A binder for the Enhancer of rudimentary homolog protein from Magnoliopsida faced a site of mixed chemistry: a sheet bearing aliphatic and aromatic side chains, bordered by arginines, a methionine and an aspartate. Covering such a surface meant burying hydrophobic groups while leaving charged ones access to water or a polar partner.

Target sequence: MANNKHTIILMQPTPNRMTRTFMDYGSIGQAMEALCAMYEKKLRDVNPTVQNLTYDISDLFNFIDGLADLSALVYDYTIQAYLPCDRQWIKTKLHRHIRCLARDHGRLY

Starting binder sequence: NEEDLLDALSSSWARAAVQVVRRARRNKLTGEQAERLAERIARAYAREAADEDDRGDDDDDDVKEFIKNFKRLIRFLMKFLKKVAKAQ

Folding the sequences together gives this model.
């Protein structure tokens, strides 16, 4: 139940607040995967000839910090309401998500 | 009140969305009524920002997109909360 918290990512790519947009996901993990995929797409766009893109967590965090605003709304079934979550909360969840992926890939490799 | 919601929108739209939804639930607004509240707040904010700046056609499109996205967010939150309430 807790792993399937409906999660909305609220993003403002530029300092102009009129550029705000949102995307929704069925879980926190799916939202974190989407944020990683977004950064990876930017890397591919900037480095179109690189076949095996790699990055460390600090590179992802620099991308996250470069957004004018980033936040999330996470549905909490126990209080039956969305909780607003800030950029630092997202970075913490991204860190955990990437650590979990590295552990799983180590087993699958 | 609306000025409180306008101030929240200026600082963080995640917090503004939570405040709009909370007020809508407390005052028993329908989803459509909550959407109209959200549109009023977003339009008031966009009007104040436009008065400060010279704007071009792109700025008008950005303002329209902002209002549309905030309304969509509120509509989405209200619908999801209704679905969860019925499932209980």
């Amino acid at each position: 139940m807790a792993n399937n918290k409906h999660t909305i990512i609220l993003m403002q790519p530029t300092p102009n607040r009129m550029t705000r947009t949102f995307m929704d996901y069925g879980s926190i993990g799916q939202a974190m995967e989407a944020l990683c995929a977004m950064y990876e797409k930017k890397l591919r766009d900037v480095n179109p000839t690189v076949q095996n893109l790699t990055y460390d967590i600090s590179d992802l965090f620099n991308f996250i910090d470069g957004l004018a605003d980033l936040s999330a709304l996470v549905y909490d079934y126990t209080i039956q309401a969305y909780l607003p979550c800030d950029r630092q909360w997202i970075k913490t969840k991204l860190h955990r998500h990437i650590r979990c992926l590295a552990r799983d890939h180590g087993r699958l490799y | 009140n609306e000025e409180d919601l306008l101030d929240a929108l200026s600082s963080s739209w995640a917090r503004a969305a939570v405040q709009v939804v909370r007020r809508a639930r407390r005052n028993k607004l329908t989803g459509e009524q909550a959407e109209r509240l959200a549109e009023r707040i977003a339009r008031a904010y966009a009007r104040e920002a436009a008065d400060e700046d010279d704007r071009g056609d792109d700025d008008d499109d950005d303002v329209k997109e902002f209002i549309k996205n905030f309304k969509r967010l509120i509509r989405f939150l209200m619908k999801f909360l209704k679905k969860v309430a019925k499932a209980q």

All structures and binding outcomes here were predicted, and none was tested by experiment. The binder was a helical minibinder of 88 residues. Its helices 2 and 4 lay against the target's sheet, while helices 1 and 3 met the region around target R17, M18 and R20. Each variant was made from, and compared with, the best design at that point, called the parent sequence.

## Variant 1: A8L+F80H

Binder A8, in helix 1, had no steady contact with the target, while F80, in helix 4, lay against target H6, Y75 and Y82. Variant A8L+F80H was annotated as affinity-enhancing in the prediction, and both edits were carried forward. H80 stayed against target H6 and Y82 and added a hydrogen bond to Y82. A ring able to both pack and hydrogen-bond may have suited this tyrosine-rich patch, although its effect could not be separated from that of A8L.

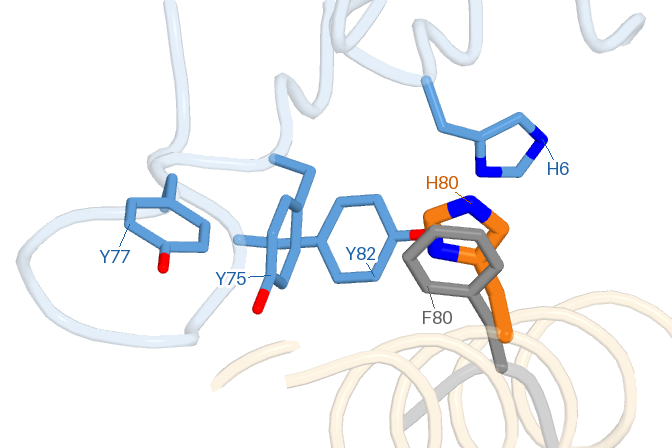
F80H beside target H6, Y75, Y77 and Y82, with the old side chain in gray, the new one in orange and target residues in blue. These views use one predicted model apiece and draw its polar contacts as dashes; the discussion ignores those that don't recur across predictions.

## Variant 2: W13E+L73Y

Binder W13, in helix 2, covered target L10, R20 and T21, and binder L73, in helix 4, touched target I8 and F22. Following W13E+L73Y, the complex was predicted to be far less stable, and the edits were dropped. The binder could not be placed with confidence. A carboxylate on a partly hydrophobic surface, crowding by the tyrosine, or both could have been responsible.

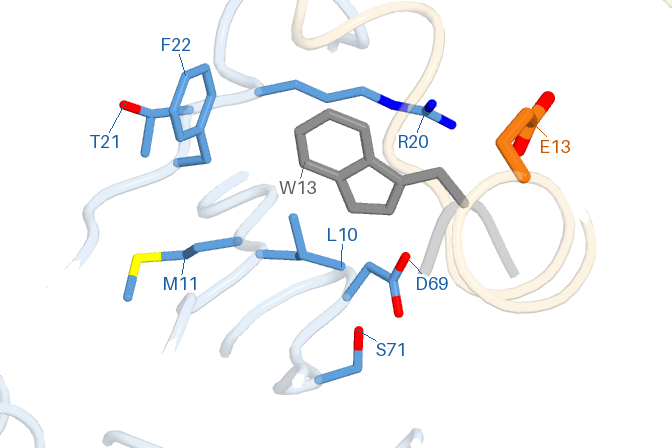
W13E with nearby target residues, including L10, R20, T21 and F22.

## Variant 3: R55I+L73I

Binder R55 sat in a loop with no regular target partner, and binder L73 rested on target I8 and F22. R55I+L73I yielded a far looser predicted binder and was not kept. I55 reached target M18 and I73 added target L10, while binder F76 lost target D24. The added contacts did not explain the decline, though a β-branched residue may have fitted helix 4 poorly.

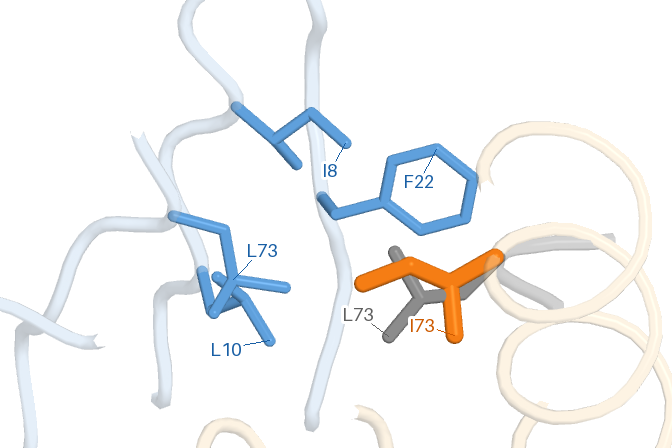
Binder edit L73I among target I8, L10, F22 and L73.

## Variant 4: A17E+R72E

Binder A17, in helix 2, only grazed target L73, and R72, in helix 4, lay against target F22. The predicted affinity of A17E+R72E showed a steep decline from the parent sequence, which was retained. No reliable binding geometry emerged. Both edits put a carboxylate near a hydrophobic target side chain, where shedding water would probably have been costly.

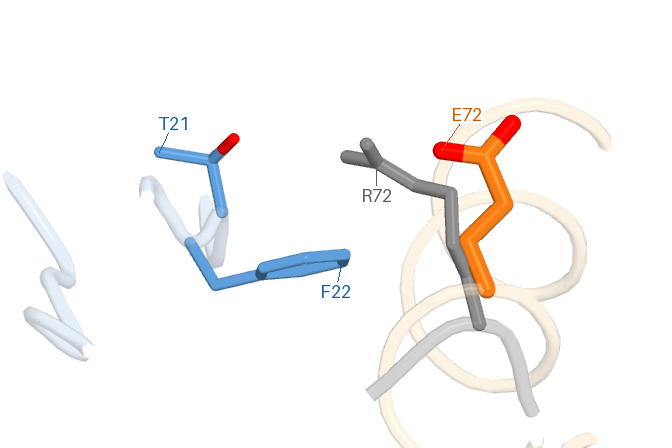
R72E beside target T21 and F22.

## Variant 5: L5W+S10H

In binder helix 1, L5 made no lasting target contact, while the backbone of S10 hydrogen-bonded to target R17 and R20. Predicted binding after L5W+S10H was greatly improved, and this variant became the parent sequence. H10 kept the backbone bond to target R17 and also packed against that residue, and binder A14 gained target L10. W5 found no steady partner. Laying a ring against the arginine plausibly helped, but an indirect contribution from W5 remained possible.

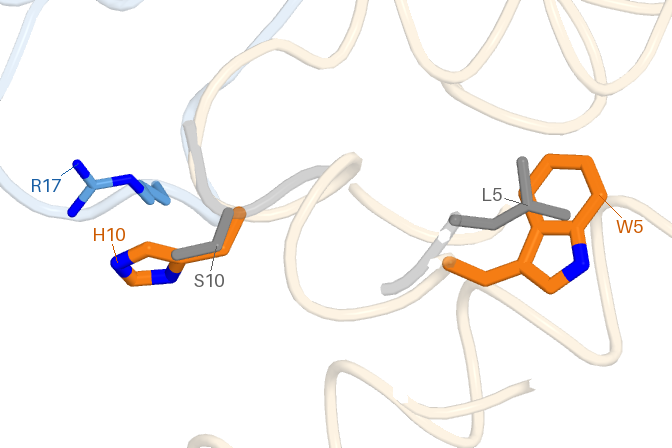
L5W+S10H shown with target R17.

## Variant 6: L9Q+H10E

In helix 1, the backbone of binder L9 bonded to target R20, and H10 both bonded to and lay against target R17. Variant L9Q+H10E was predicted to be strongly affinity-lowering and was discarded. Its position on the target was uncertain. A glutamate near two arginines might have looked attractive, but losing the histidine ring or the hydrophobic leucine may have outweighed any charge pairing.

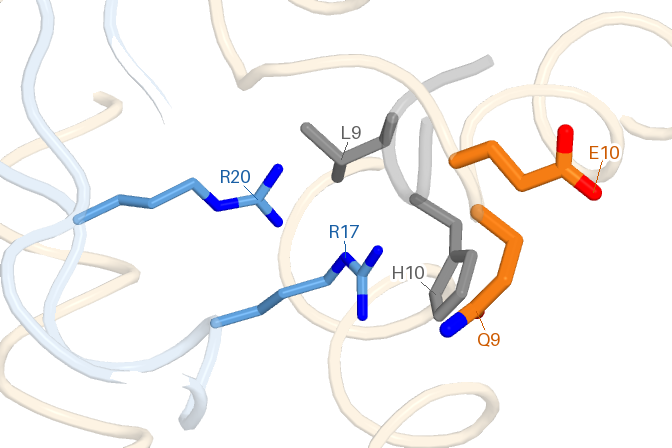
L9Q+H10E laid onto the parent sequence's pose, with target R17 and R20.

## Variant 7: F66Y

Binder F66, in helix 4, nestled against target M18 and R20. Following F66Y, the modelled complex was much less stable, so phenylalanine stayed. The variant had no well-defined bound arrangement. Since the edit added only a hydroxyl, this spot probably lacked either the room or a suitable partner for a polar group at the ring's tip.

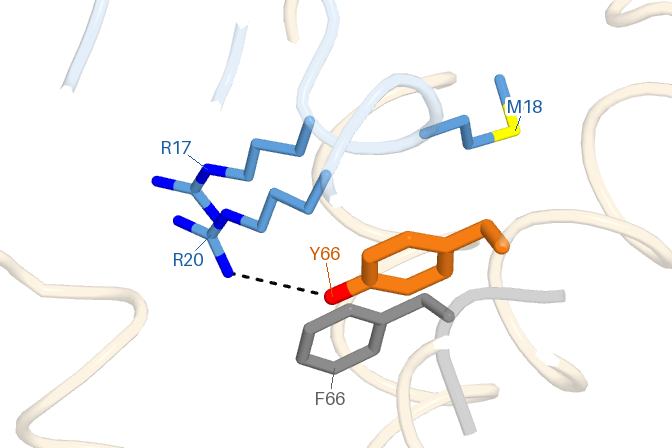
F66Y beside target R17, M18 and R20.

## Variant 8: F76Y+H80A

In binder helix 4, F76 touched target F22 and D24, while H80 contacted target H6, Y75 and Y82 and hydrogen-bonded to the last. F76Y+H80A was expected to yield a much looser binder and was set aside. Y76 gained target I8 and a hydrogen bond to D24, but A80 kept only its packing against Y82. Removing the histidine may have cost more than the tyrosine supplied, though neither edit was tested alone.

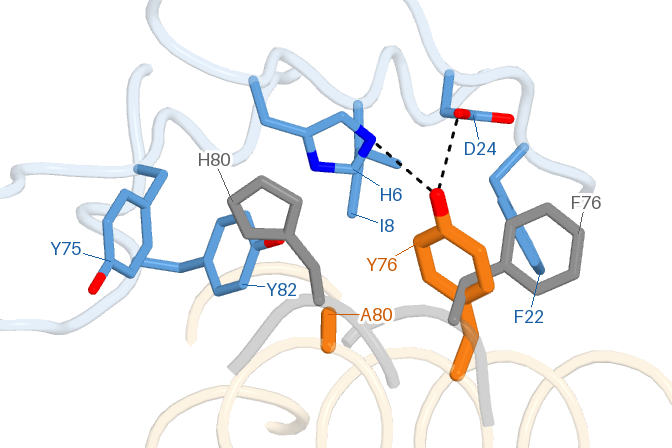
F76Y+H80A with target H6, I8, F22, D24, Y75 and Y82.

## Variant 9: R25I

Binder R25, in helix 2, donated a hydrogen bond to the backbone of target Q80. The computed affinity of R25I marked a decline from the parent sequence, and arginine was kept. I25 had no persistent target contact, and binder H80 lost target Y75. The likely cause was that a short, nonpolar side chain could not replace the bond.

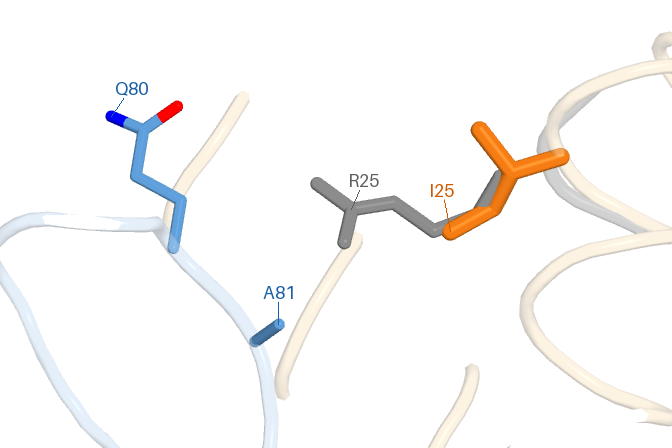
R25I near target Q80 and A81.

## Variant 10: L77Y

Binder L77, in helix 4, sat among target I8, L73 and Y82. Binding after L77Y was predicted to be sharply reduced, and the edit was dropped. No dependable placement of the binder was found. Leucine probably filled this hydrophobic space closely enough that a longer, rigid ring with a hydroxyl could not fit.

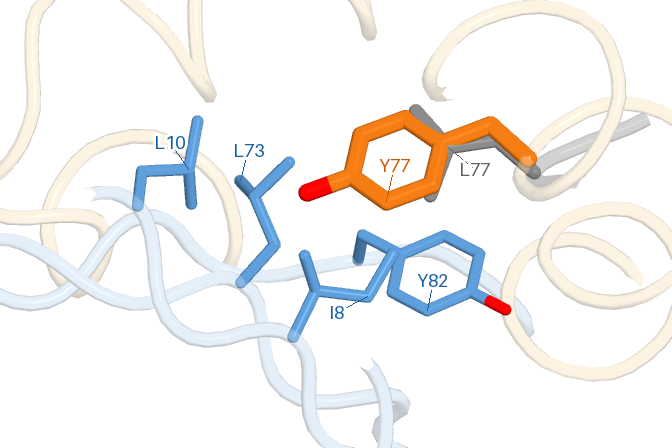
L77Y laid onto the parent sequence's pose, with target I8, L10, L73 and Y82.

## Variant 11: L9M+V63I

Binder L9 bonded through its backbone to target R20, and V63, in helix 4, touched target M18. Variant L9M+V63I was annotated as strongly affinity-lowering in the prediction and was not adopted. M9 kept the backbone bond, but I63 only brushed target M18. Binder H10 lost its hold on target R17 and W13 lost target F22, despite gains at binder Y45 and F76. These conservative edits may have disturbed how the helices sat together.

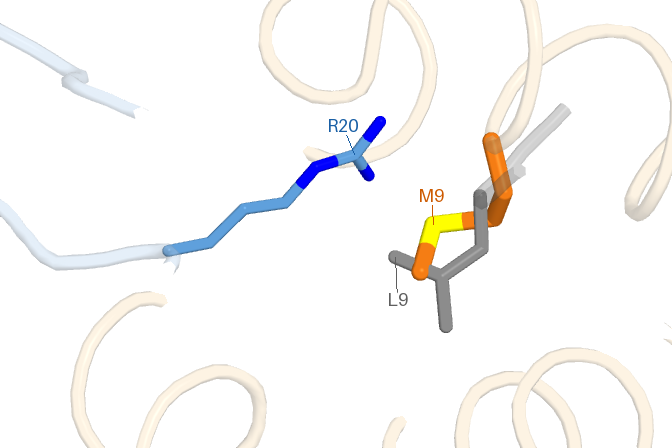
L9M beside target R20.

## Variant 12: H10M

Binder H10 met target R17 through both packing and a backbone hydrogen bond. Following H10M, the complex was computed to be far less stable, and histidine remained. M10 preserved the bond but lost the packing, and binder A14 lost target L10. This single edit suggested that the side chain mattered here, perhaps because a flat ring lay against arginine better than a flexible chain did.

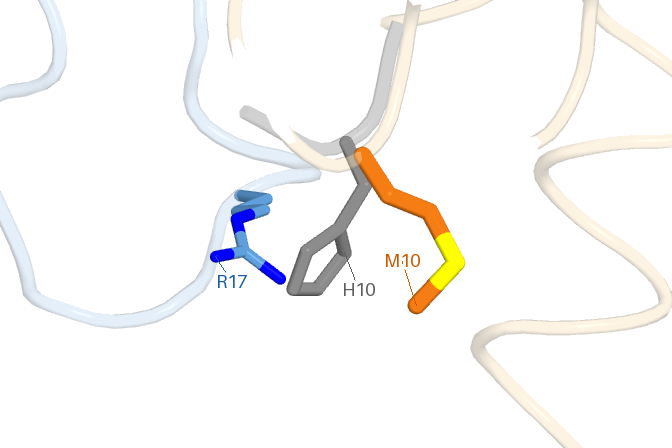
H10M beside target R17.

## Variant 13: W13Y

Binder W13 spanned target L10, R20, T21 and F22. W13Y yielded a far looser binder in the prediction, so tryptophan was retained. Y13 no longer reached target F22, and binder H10, A14 and R15 lost packing against target R17, L73 and P84, respectively. New contacts at binder Y45 and N69 apparently did not compensate. The larger indole probably bridged the sheet and helped seat its neighbours.

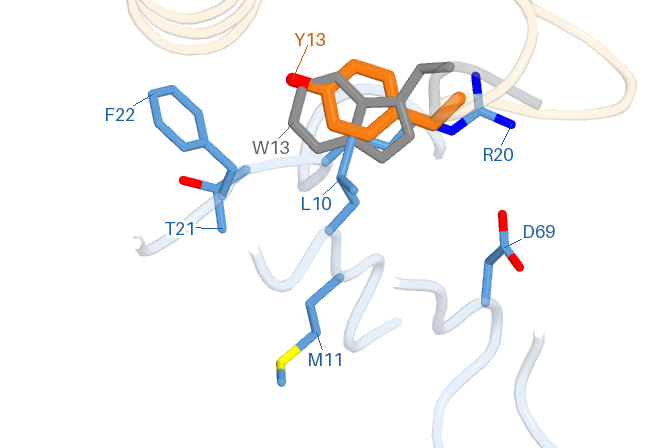
W13Y with surrounding target residues, including L10, R20, T21 and F22.

## Variant 14: D58F

Binder D58 lay in a loop without a stable target contact. The modelled affinity of D58F fell far below that of the parent sequence, which was kept. F58 reached target N16, M18 and T19, but the binder shifted, rearranging the backbone bonds of helix 1 and separating H10 from target R17. The new patch seemed to compete with the existing fit.

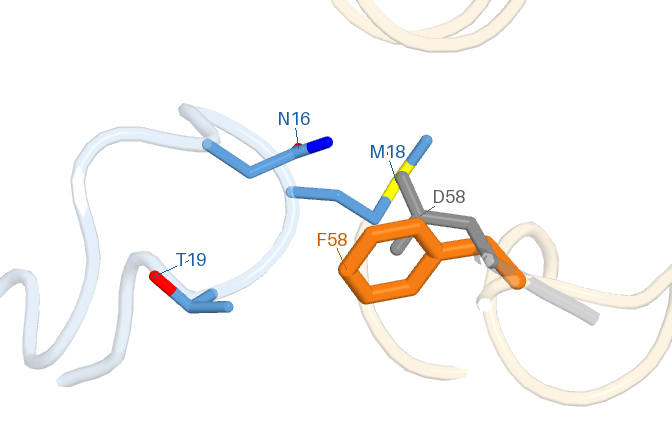
D58F with target N16, M18 and T19, the old binder laid onto the variant's pose.

## Variant 15: F76V

Binder F76 rested on target F22 and D24 in the sheet. Predicted binding after F76V was improved, and the edit joined the parent sequence. V76 touched the same two residues, while binder L73 lost target I8. The contacts did not explain the gain, though a compact side chain may have been easier to accommodate.

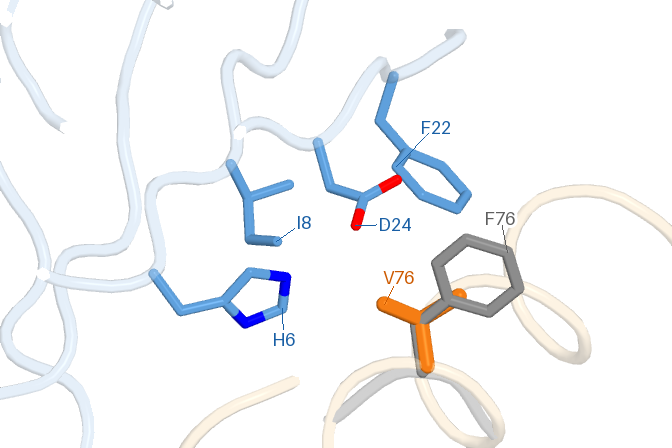
F76V with target H6, I8, F22 and D24.

## Variant 16: R15K+L81E

Binder R15, in helix 2, touched target P84, and L81, in helix 4, lay against target Y75 and Y82. Variant R15K+L81E was predicted to be roughly affinity-preserving, and the parent sequence stayed as it was. K15 kept the proline contact, whereas E81 only skimmed target Y75, Q80, A81 and Y82. These positions may have been exposed enough to tolerate change, or the two effects may have cancelled.

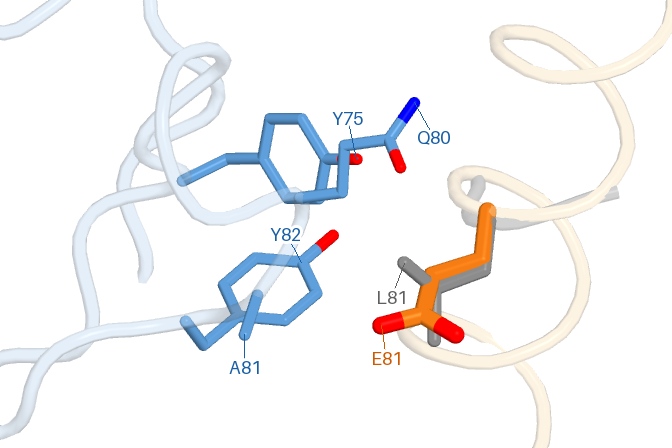
L81E near target Y75, Q80, A81 and Y82.

## Variant 17: H10F+W13L

In the parent sequence, binder H10 lay against target R17 and made backbone bonds to R17 and R20, while W13 covered target L10, R20, T21 and F22. Following H10F+W13L, the predicted complex was much less stable, and neither edit was kept. F10 preserved both interactions with target R17 but lost the bond to R20, and L13 reached only target L10 and R20. Reduced coverage at position 13 was a plausible cause, as with W13Y, although H10F could have contributed.

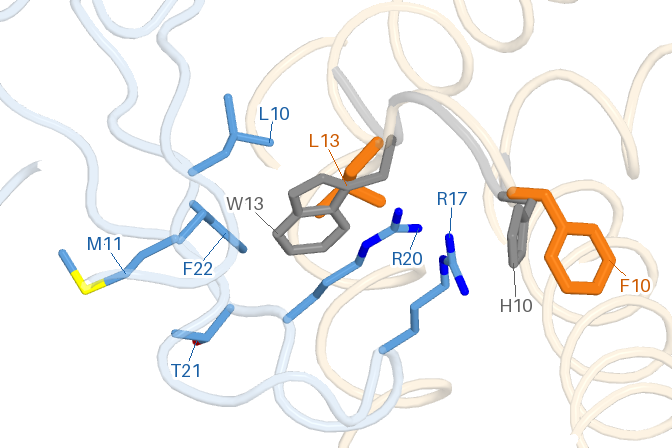
H10F+W13L with target L10, M11, R17, R20, T21 and F22.

## Variant 18: R25F+F66E

Binder R25 bonded to the backbone of target Q80, and F66 sat against target M18 and R20. R25F+F66E yielded a far looser modelled binder and was discarded. F25 made no consistent contact. E66 formed salt bridges with target R17 and R20 but left M18, and binder L9 and H10 lost their backbone bonds to R20 and R17, respectively. The glutamate may have drawn the arginines away from helix 1, adding to the loss at position 25.

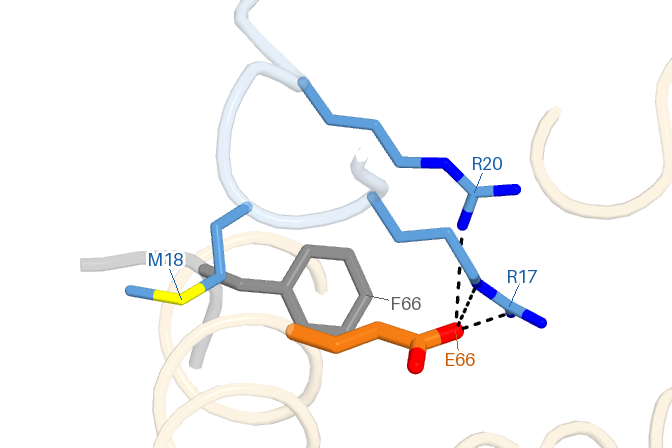
F66E beside target R17, M18 and R20.

## The final design and what the target wanted

The best design combined L5W+A8L+S10H+F76V+F80H. It was predicted to bind far better than the starting binder, with a confidently modelled interface.

Final sequence: NEEDWLDLLHSSWARAAVQVVRRARRNKLTGEQAERLAERIARAYAREAADEDDRGDDDDDDVKEFIKNFKRLIRVLMKHLKKVAKAQ

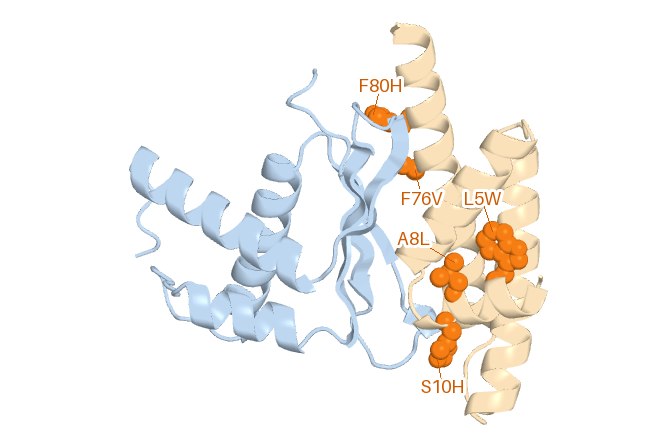
The whole final complex, with the target in pale blue, the binder in pale orange and side chains that differ from the start as orange spheres.

The predictions favored a closely fitted hydrophobic centre: binder W13 across target L10, R20, T21 and F22, phenylalanine at 66 against target M18 and R20, and leucine at 77 among target I8, L73 and Y82. Tyrosine was strongly disfavored at all three positions. At binder position 76, compact valine was preferred to phenylalanine.

Around that centre, they favored histidine at binder position 10 against target R17, backbone bonds from helix 1 to target R17 and R20, and arginine at 25 reaching the backbone of target Q80. Histidine at 80, bonded to target Y82, also appeared useful, although the evidence for it, as for binder W5 and L8, came only from paired edits.

The predictions argued against shrinking binder W13 and, less directly, against placing glutamate by the hydrophobic sheet or the two target arginines. New hydrophobic loop contacts and salt bridges did not rescue the variants that carried them, and were best avoided where they displaced helix 1 from target R17 and R20.